# A nanobody against a putative NAD(P)H nitroreductase

The starting design is a nanobody lying along a helical stretch of a putative NAD(P)H nitroreductase, with CDR3 extending to a neighbouring patch. All structures and outcomes here are computed, and none has been checked by experiment.

Target sequence: MIFDIIKRRRSIFPAQYNDEPISRENIEKVLEAANFAPTHKKTEPWRFKVLQGEAKEKLGLFLSLKYMETDPKPKQFKVEKLIQNPKKAAAVIAICMQRDLQESVPEWEEVAATAMAVQNMWLCCTELGIGSYWSSPGLIKYMGDFFELNTGEVCLGFFYMGYTDEEIPVVSKGPWQEKVTWM

Starting nanobody: QVQLVESGGGSVQAGGSLRLSCAASGSTFGKPKMAWFRQAPGKGREGVAVIKKNPYYADAVKGRFTISQDNAKNTLYLQMNSLKPEDTAMYYCAAEGSPNGKRRSRAIDIDVYWGQGTQVTVSS

Predicted starting complex, target first:
Amino acid sequence: MIFDIIKRRRSIFPAQYNDEPISRENIEKVLEAANFAPTHKKTEPWRFKVLQGEAKEKLGLFLSLKYMETDPKPKQFKVEKLIQNPKKAAAVIAICMQRDLQESVPEWEEVAATAMAVQNMWLCCTELGIGSYWSSPGLIKYMGDFFELNTGEVCLGFFYMGYTDEEIPVVSKGPWQEKVTWM
Amino acid sequence: QVQLVESGGGSVQAGGSLRLSCAASGSTFGKPKMAWFRQAPGKGREGVAVIKKNPYYADAVKGRFTISQDNAKNTLYLQMNSLKPEDTAMYYCAAEGSPNGKRRSRAIDIDVYWGQGTQVTVSS
């Protein structure tokens, strides 16, 4: 049931993925789930850019180039990781946010709505047996050089998707009671 | 549209030298950021060198490879000395370009341009 899916949801990283492709149908289900997220005044700020095949490789090469150009002491293992991670995933979804140009709601509400949309994607992936992970490296500030972003649109990170052959351990959480005040 | 054409690859014995060239043609606005990458058979593509004030080199090629640029000819070079069999790979030139003006589109517009590559084979 839904509670079991919530409890099973985990970050599953590209290094854990096998080579099995994800069907277009399953990617579409994940994106549809995101679109059911709530938004104040129905601004629906989430924008998703789906990368498969060559586009994933181009993303990795772009990120590695930006890292080598901008980092004062680039490390080769990180250059290699930036190249490989998008390639290892069956699909990569760039998570973008379109700010309402009339600013009808505070920006934090639109960031929160986009995060709720991504959480729906993660739960849907968990139900479908698809591993997934939201990465927000500092390099996302350069994504306007990779995509033609609309005015008021920003990239918030990358949602990696892939199947894994690994057994996924149960996650231990701290007590939720410590984060609750009863009034 | 920017096109990149690599040349200068070939077969050489270990210890030999090759000089790769990458000619950039087409419409560019300013000096594009340029780099060399390589991909060995059965391996992932890796960064080799990036042209900047203090050039970046991968650890495996430091002291043996030199990246340089001739802005008047819009050409990037990679001088490869003391070649080793592990340098055998397809070598790619890459350039970052910005689109002229913004587009109103949801289509992916990937601003990194790649050549078709030039093969370097180093025999022992």
């Amino acid at each position: 049931m839904i509670f079991d899916i919530i409890k099973r949801r985990r970050s599953i990283f590209p290094a854990q993925y096998n080579d099995e492709p994800i069907s277009r149908e399953n990617i579409e289900k994940v994106l549809e789930a995101a679109n059911f997220a709530p938004t104040h005044k129905k601004t629906e700020p989430w924008r998703f850019k789906v990368l498969q095949g060559e586009a994933k490789e181009k993303l990795g090469l772009f990120l590695s180039l930006k890292y080598m150009e901008t980092d004062p002491k680039p490390k080769q293992f990180k250059v290699e990781k930036l190249i490989q991670n998008p390639k290892k995933a069956a699909a990569v979804i760039a998570i973008c946010m379109q700010r309402d140009l009339q600013e009808s709601v505070p920006e934090w509400e639109e960031v929160a709505a986009t995060a709720m949309a991504v959480q729906n994607m993660w739960l849907c992936c968990t139900e479908l047996g698809i591993g997934s992970y939201w990465s927000s490296p500092g390099l996302i500030k350069y994504m306007g050089d990779f995509f033609e972003l609309n005015t008021g649109e920003v990239c918030l990170g990358f949602f990696y998707m892939g199947y894994t052959d690994e057994e996924i351990p149960v996650v231990s959480k701290g007590p939720w009671q410590e984060k609750v005040t009863w009034m | 549209q920017v096109q990149l054409v690599e040349s200068g690859g070939g077969s050489v014995q270990a210890g030999g030298s090759l000089r790769l060239s990458c000619a950039a043609s087409g419409s560019t606005f300013g000096k594009p950021k340029m780099a060399w990458f390589r991909q060995a058979p059965g391996k992932g593509r890796e960064g080799v060198a990036v042209i900047k004030k203090n050039p970046y080199y991968a650890d495996a090629v430091k002291g043996r490879f030199t990246i340089s640029q001739d802005n008047a000819k819009n050409t990037l070079y990679l001088q490869m000395n003391s070649l080793k069999p592990e340098d055998t790979a397809m070598y790619y030139c890459a350039a970052e370009g910005s689109p002229n003006g913004k587009r109103r589109s949801r289509a992916i517009d990937i601003d990194v341009y790649w050549g078709q590559g030039t093969q370097v084979t180093v025999s022992s």

Numbering is sequential along each chain rather than by an antibody scheme. The nanobody's framework residues F37, R45 and W114 gather around target L61, while V50 and Y56 in CDR2 cover target M68. In CDR1, K33 forms a salt bridge with target E69 but also sits near the positive target K66. In CDR3, I110 and V112 meet target F146 and F62, respectively. Each trial alters the best design so far, called the template.

## Trial 1: S105T

S105 in CDR3 only grazes target E148. Changing it to threonine leaves predicted binding unchanged. T105 finds no lasting partner, so its extra methyl group probably has little to act on.

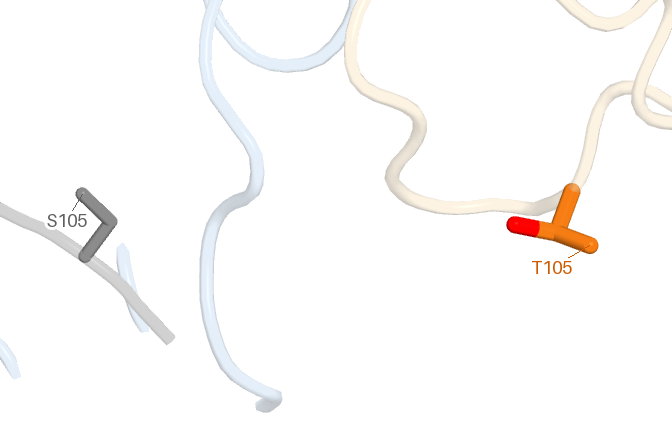
S105T, with the old binder overlaid on the new pose, the old side chain gray and the new one orange; target residues, blue in these close-ups, are too distant to appear. Here and below, any dashes link polar atoms that lie close in one sampled model; the text follows the consensus of the predictions, so the two can differ.

## Trial 2: S105R and I110V

S105 becomes arginine, and I110, which rests against target K58 and F146, becomes valine. The pair is predicted to be harmless, though no gain. R105 merely brushes target E148, forming no salt bridge, and the shorter V110 lies against target D145 instead. The starting design remains the template.

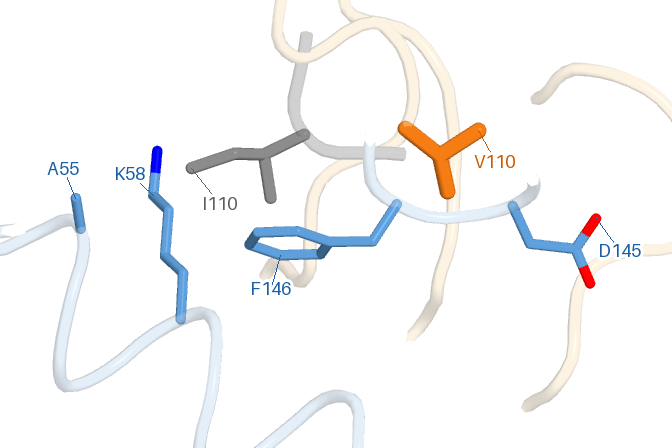
I110V beside target K58, D145 and F146.

## Trial 3: R103E and I110V

The same trimming of I110 now accompanies a charge reversal at R103, a CDR3 residue with no steady target contact. This variant is less likely to bind, by the model, and cannot be placed reliably on the target. Since V110 was tolerated before, suspicion falls on E103 or the combination in this template, but no contacts are available to explain it.

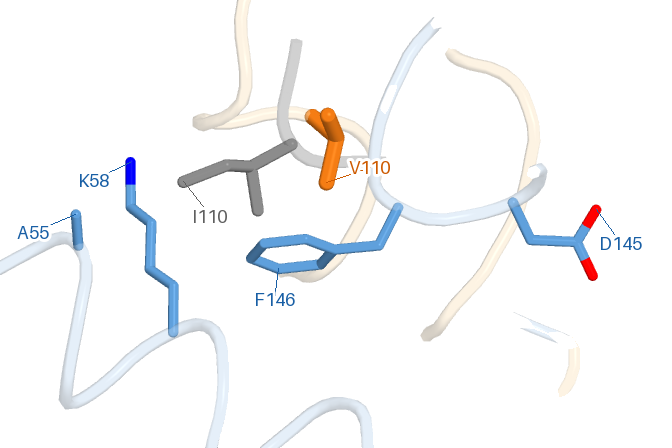
I110V with target A55, K58, D145 and F146.

## Trial 4: R104K

R104, also in CDR3, has no regular partner on the target. With lysine here, the design scores level with the template. K104 keeps the charge and just reaches target E148, apparently too marginal a contact to matter.

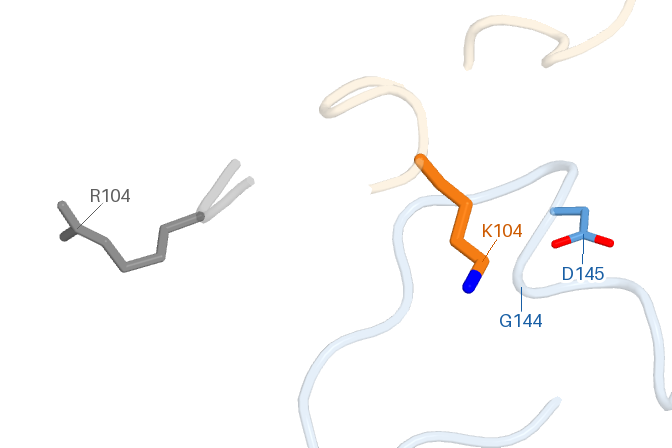
R104K near target G144 and D145, with the old binder overlaid on the new pose.

## Trial 5: Y56N and A107G

Y56 in CDR2 lies against target M68 and P74, while A107 in CDR3 makes no lasting contact. Replacing them with asparagine and glycine improves predicted binding, and both enter the template.

The pose shifts. N56 hydrogen-bonds to the backbone of target M68 and D71, where a helix gives way to a loop, and G107 makes a backbone-to-backbone hydrogen bond with target E148. Framework E46 and G47 also engage target Q76. A small amide suits exposed backbone, and glycine may let CDR3 settle closer, but their contributions cannot be separated.

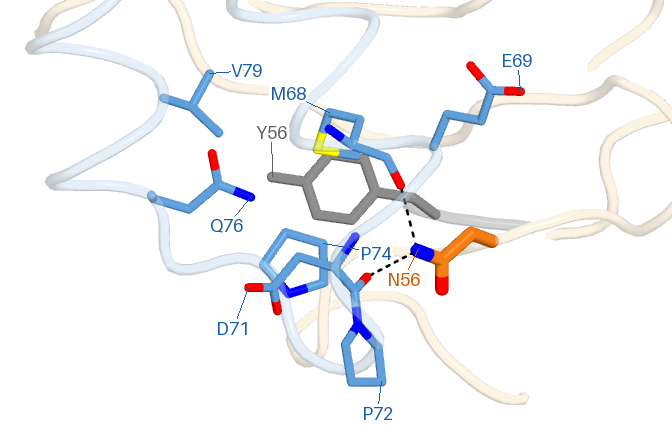
Y56N among target M68, D71, P74 and Q76.

## Trial 6: N56Y and A58N

N56 reverts to tyrosine, giving up its hydrogen bonds, and nearby A58, in slight contact with target M68 and Q76, becomes asparagine. The result scores below the template. Y56 returns to target M68 and P74, and N58 hydrogen-bonds to target Q76, while G47 loses its own bond to that residue. This fits a preference for asparagine at 56, although N58 may share the cost.

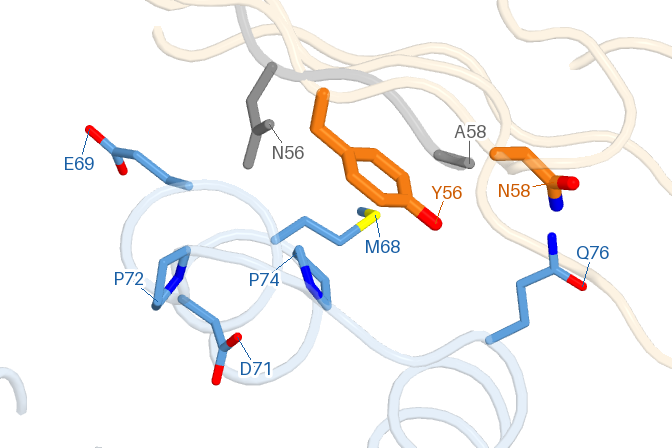
N56Y and A58N with target M68, D71, P74 and Q76.

## Trial 7: K52R and I108F

K52 in CDR2, now salt-bridged to target E69, becomes arginine, and I108 in CDR3, touching target F146, becomes phenylalanine. Predicted binding is reduced. R52 keeps the salt bridge, and F108 spreads across target A55, K58 and F146. The contacts offer no clear reason for the decline, a reminder that touching more surface need not help.

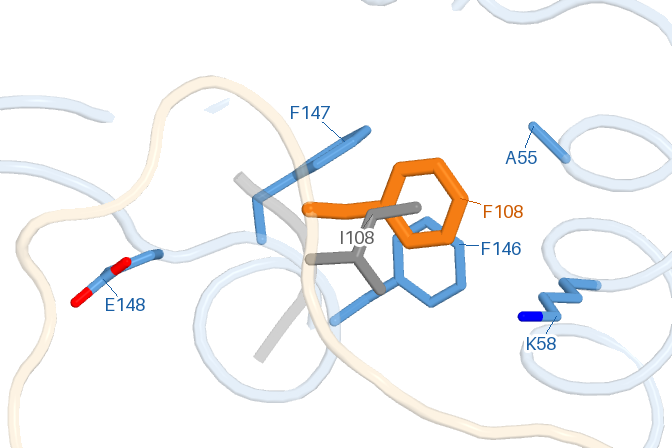
I108F against target A55, K58 and F146.

## Trial 8: I108T and D109K

Here I108 becomes threonine and D109 becomes lysine. D109 shares a backbone hydrogen bond with target F146, but its carboxylate lies near the equally negative target E148. The pair is predicted to be helpful and is carried forward.

T108 still touches target F146. K109 retains the backbone bond, adds a hydrogen bond to the backbone of target G144, and lies along target F147 and E148. Relief of charge repulsion is a plausible reason, though T108 may contribute too.

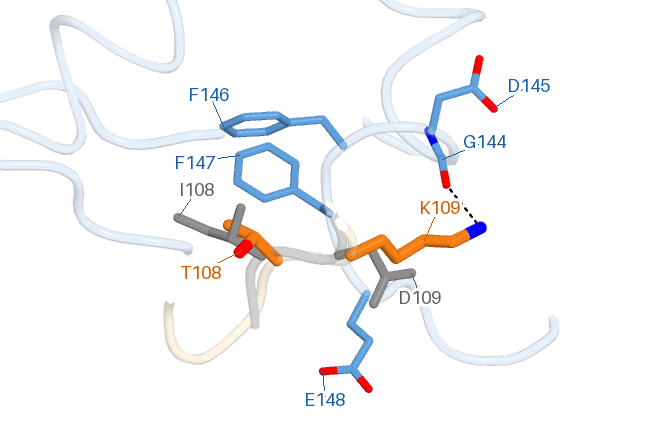
D109K and I108T along target G144 to E148.

## Trial 9: R103E and Y113H

R103, still without a partner, again becomes glutamate, while Y113 at the end of CDR3, grazing target L61, becomes histidine. This design is more likely to bind, by the model, and becomes the template.

E103 forms a salt bridge with target K58, whereas H113 only skims target K58 and L61. The bridge is a tempting explanation, but neither substitution is tested alone. The contrast with trial 3 suggests that the effect of E103 depends on the surrounding sequence and pose.

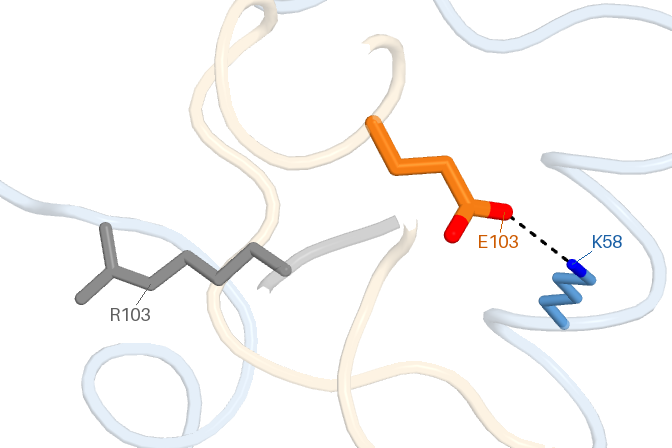
R103E with target K58, the old binder overlaid on the new pose.

## Trial 10: E96L and D111S

Two CDR3 acids are replaced: E96, now at the fringe of target F62 and L65, by leucine, and D111, salt-bridged to target K58, by serine. Together they are predicted to be harmful. L96 does settle against both hydrophobic residues, but S111 has no steady contact, E103 loses target K58, and V112 leaves target F62. The new packing seems not to repay those losses.

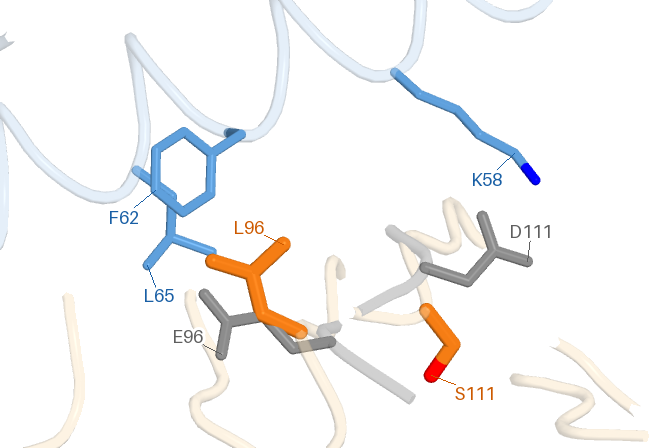
E96L and D111S with target K58, F62 and L65.

## Trial 11: K33R and G107R

Arginine replaces both K33, which sits by target E69 and K66, and G107, whose backbone bonds to target E148. Predicted binding stays about the same, so neither is kept. R33 preserves both the salt bridge and the like-charge encounter. R107 keeps the backbone bond and adds hydrogen bonds to target E148 and N150, so glycine appears not to be essential there.

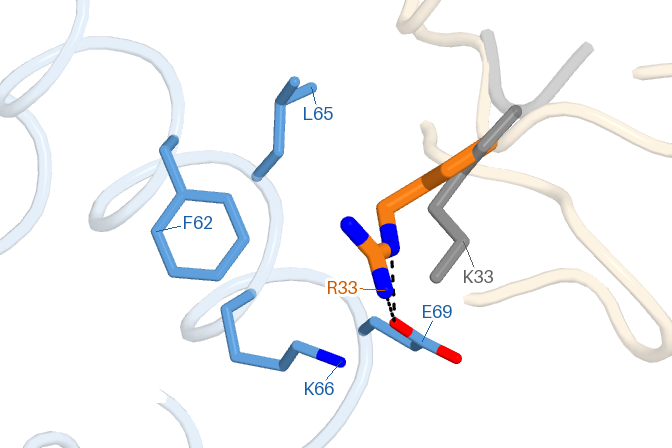
K33R beside target L65, K66 and E69.

## Trial 12: G101L

G101 in CDR3 makes no sustained contact with the target. Leucine in its place is predicted to be harmless. It finds no partner either, suggesting that this position lies outside the interface.

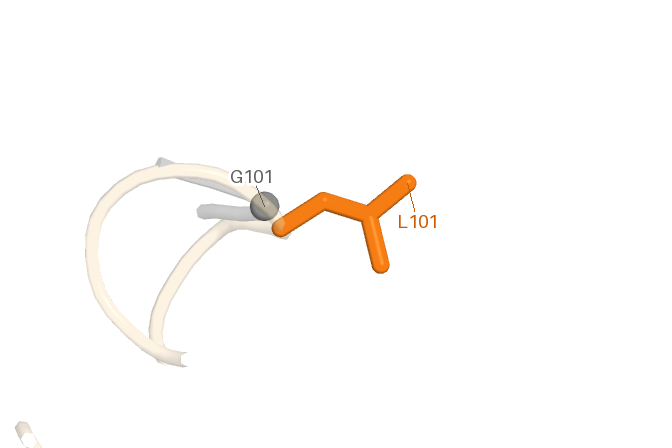
G101L, with no target residue near enough to show.

## Trial 13: F29S and I110V

F29 in CDR1, away from the target, becomes serine, and I110, now against target F62 and F146, becomes valine. The variant scores alongside the template, which stays. S29 remains out of contact, and V110 reaches both aromatic rings, so the smaller hydrophobic side chain seems sufficient. E103 loses its bridge to target K58 while R104 gains one to target E148, possibly an even trade.

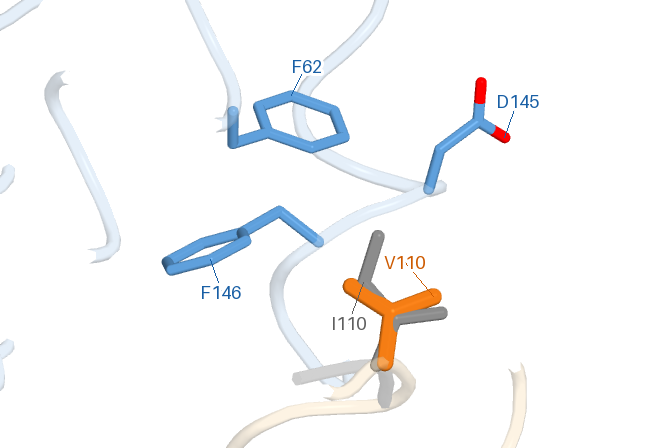
I110V with target F62, D145 and F146.

## Trial 14: N56L and I110Q

N56, bonded to the backbone of target M68 and D71, becomes leucine, while I110, beside target F62 and F146, becomes glutamine. Predicted binding is sharply reduced, and no dependable pose emerges. Leucine cannot make side-chain hydrogen bonds, and glutamine brings a polar group to an aromatic patch, so either could be responsible.

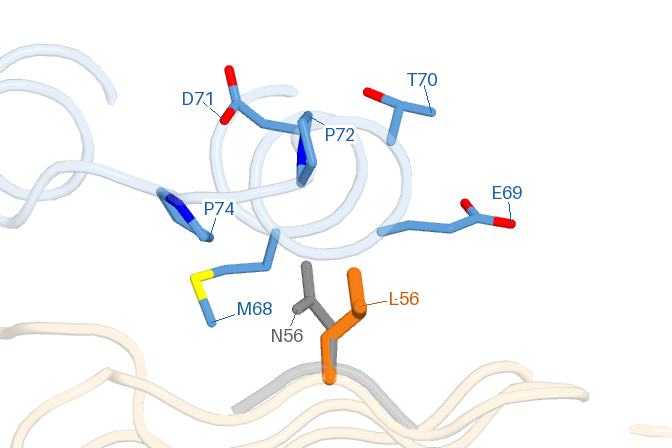
N56L near target M68, D71 and P74, with the variant overlaid on the earlier design's pose.

## Trial 15: A94W and D111T

A94, at the base of CDR3 against target L61, becomes tryptophan, and threonine replaces D111, a salt-bridge partner of target K58. The design is far less likely to bind, by the model, and its placement is uncertain. A bulky indole could crowd a site that alanine already reaches, though the change at 111 may also matter.

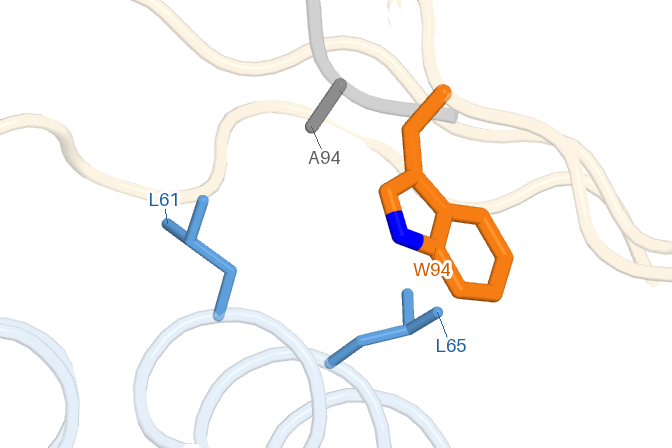
A94W with target L61 and L65.

## Trial 16: D111S

This time D111, with its bridge to target K58, is changed to serine on its own. Predicted binding is unchanged, and the template keeps aspartate. S111 hydrogen-bonds to the same lysine, so a neutral polar group appears adequate. That points to E96L, alone or in combination, as the problem in trial 10.

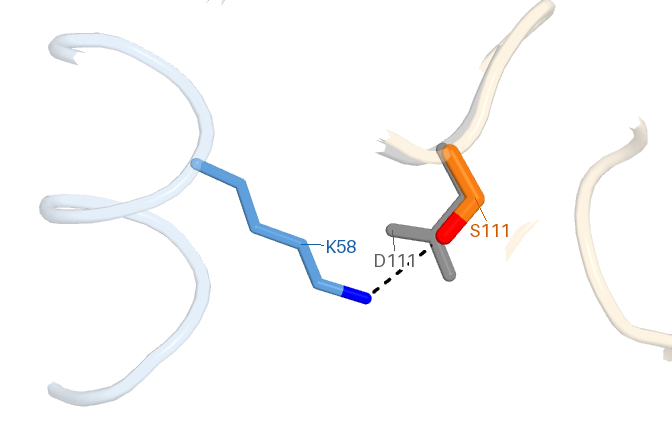
D111S beside target K58.

## Trial 17: N56D and G107R

Aspartate replaces N56, the backbone partner of target M68 and D71, and arginine again replaces G107 beside target E148. The pair scores far below the template.

R107 makes the same bonds as in trial 11, where it was tolerated, but D56 only grazes target D71, P72 and P74. The likely cause is therefore D56: it has asparagine's shape but lacks the amide donor for backbone carbonyls, and it brings negative charge near target E69 and D71.

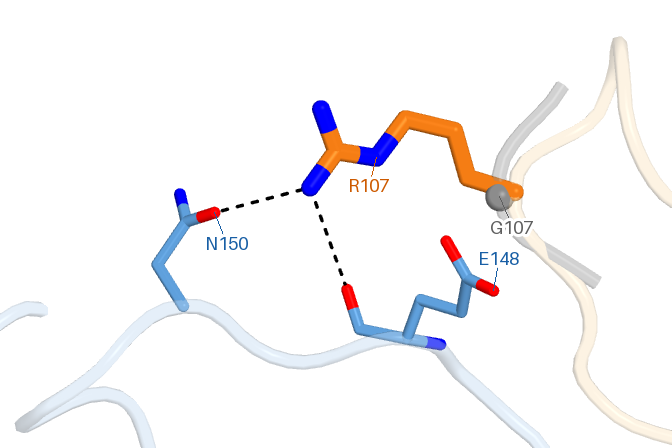
G107R with target E148 and N150.

## Trial 18: K33T

K33, salt-bridged to target E69 yet close to target K66, becomes threonine. This single substitution improves predicted binding and is kept. T33 hydrogen-bonds to target E69, and K52 gains contact with the same glutamate. Threonine probably keeps a useful polar link while removing the repulsion from target K66 that lysine and arginine both carry.

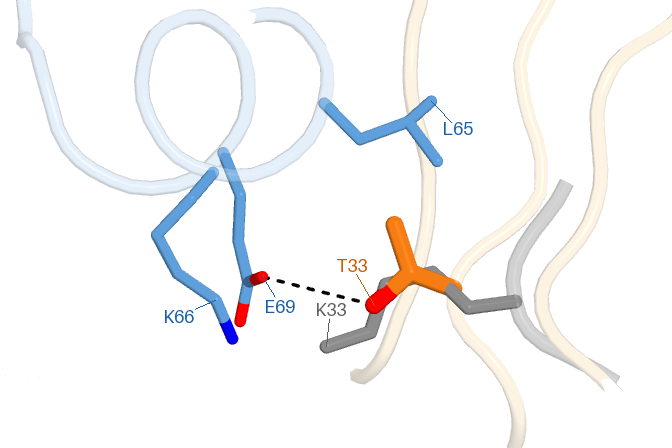
K33T with target L65, K66 and E69.

## The resulting design

The best design overall comes from trial 18 and carries K33T, Y56N, R103E, A107G, I108T, D109K and Y113H. It scores far above the start, with a confidently modelled interface.

Final nanobody: QVQLVESGGGSVQAGGSLRLSCAASGSTFGKPTMAWFRQAPGKGREGVAVIKKNPNYADAVKGRFTISQDNAKNTLYLQMNSLKPEDTAMYYCAAEGSPNGKERSRGTKIDVHWGQGTQVTVSS

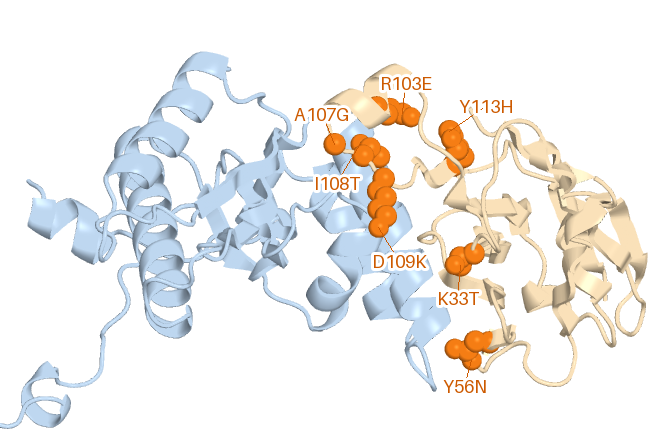
The final complex, with the target pale blue, the binder pale orange and side chains that differ from the start as orange spheres.

## What this target wants from a binder

The predictions favor a hydrophobic centre over target L61, F62, L65 and I83, supplied by the binder's F37, A94, V112 and W114, with V50 covering target M68. Binder position 110 does well with isoleucine and can accept valine.

Around that centre, they favor well-matched polar groups. Asparagine at binder position 56 suits the backbone of target M68 and D71, and neutral threonine at 33 reaches target E69 without opposing target K66. Binder G107 and K109 make backbone bonds along the target's G144 to E148 segment, where lysine appears to suit better than aspartate. Target K58 pairs with binder E103 and D111, although serine can stand in at 111.

The things to avoid are like charges near target K66 or E148 and replacements for binder N56. Tryptophan at binder position 94, leucine at 96, glutamine at 110 and the K52R and I108F pair also look unfavorable, though none of these substitutions was tested alone. Changes at binder positions with little target contact, such as 29, 101 and 105, bring no predicted gain.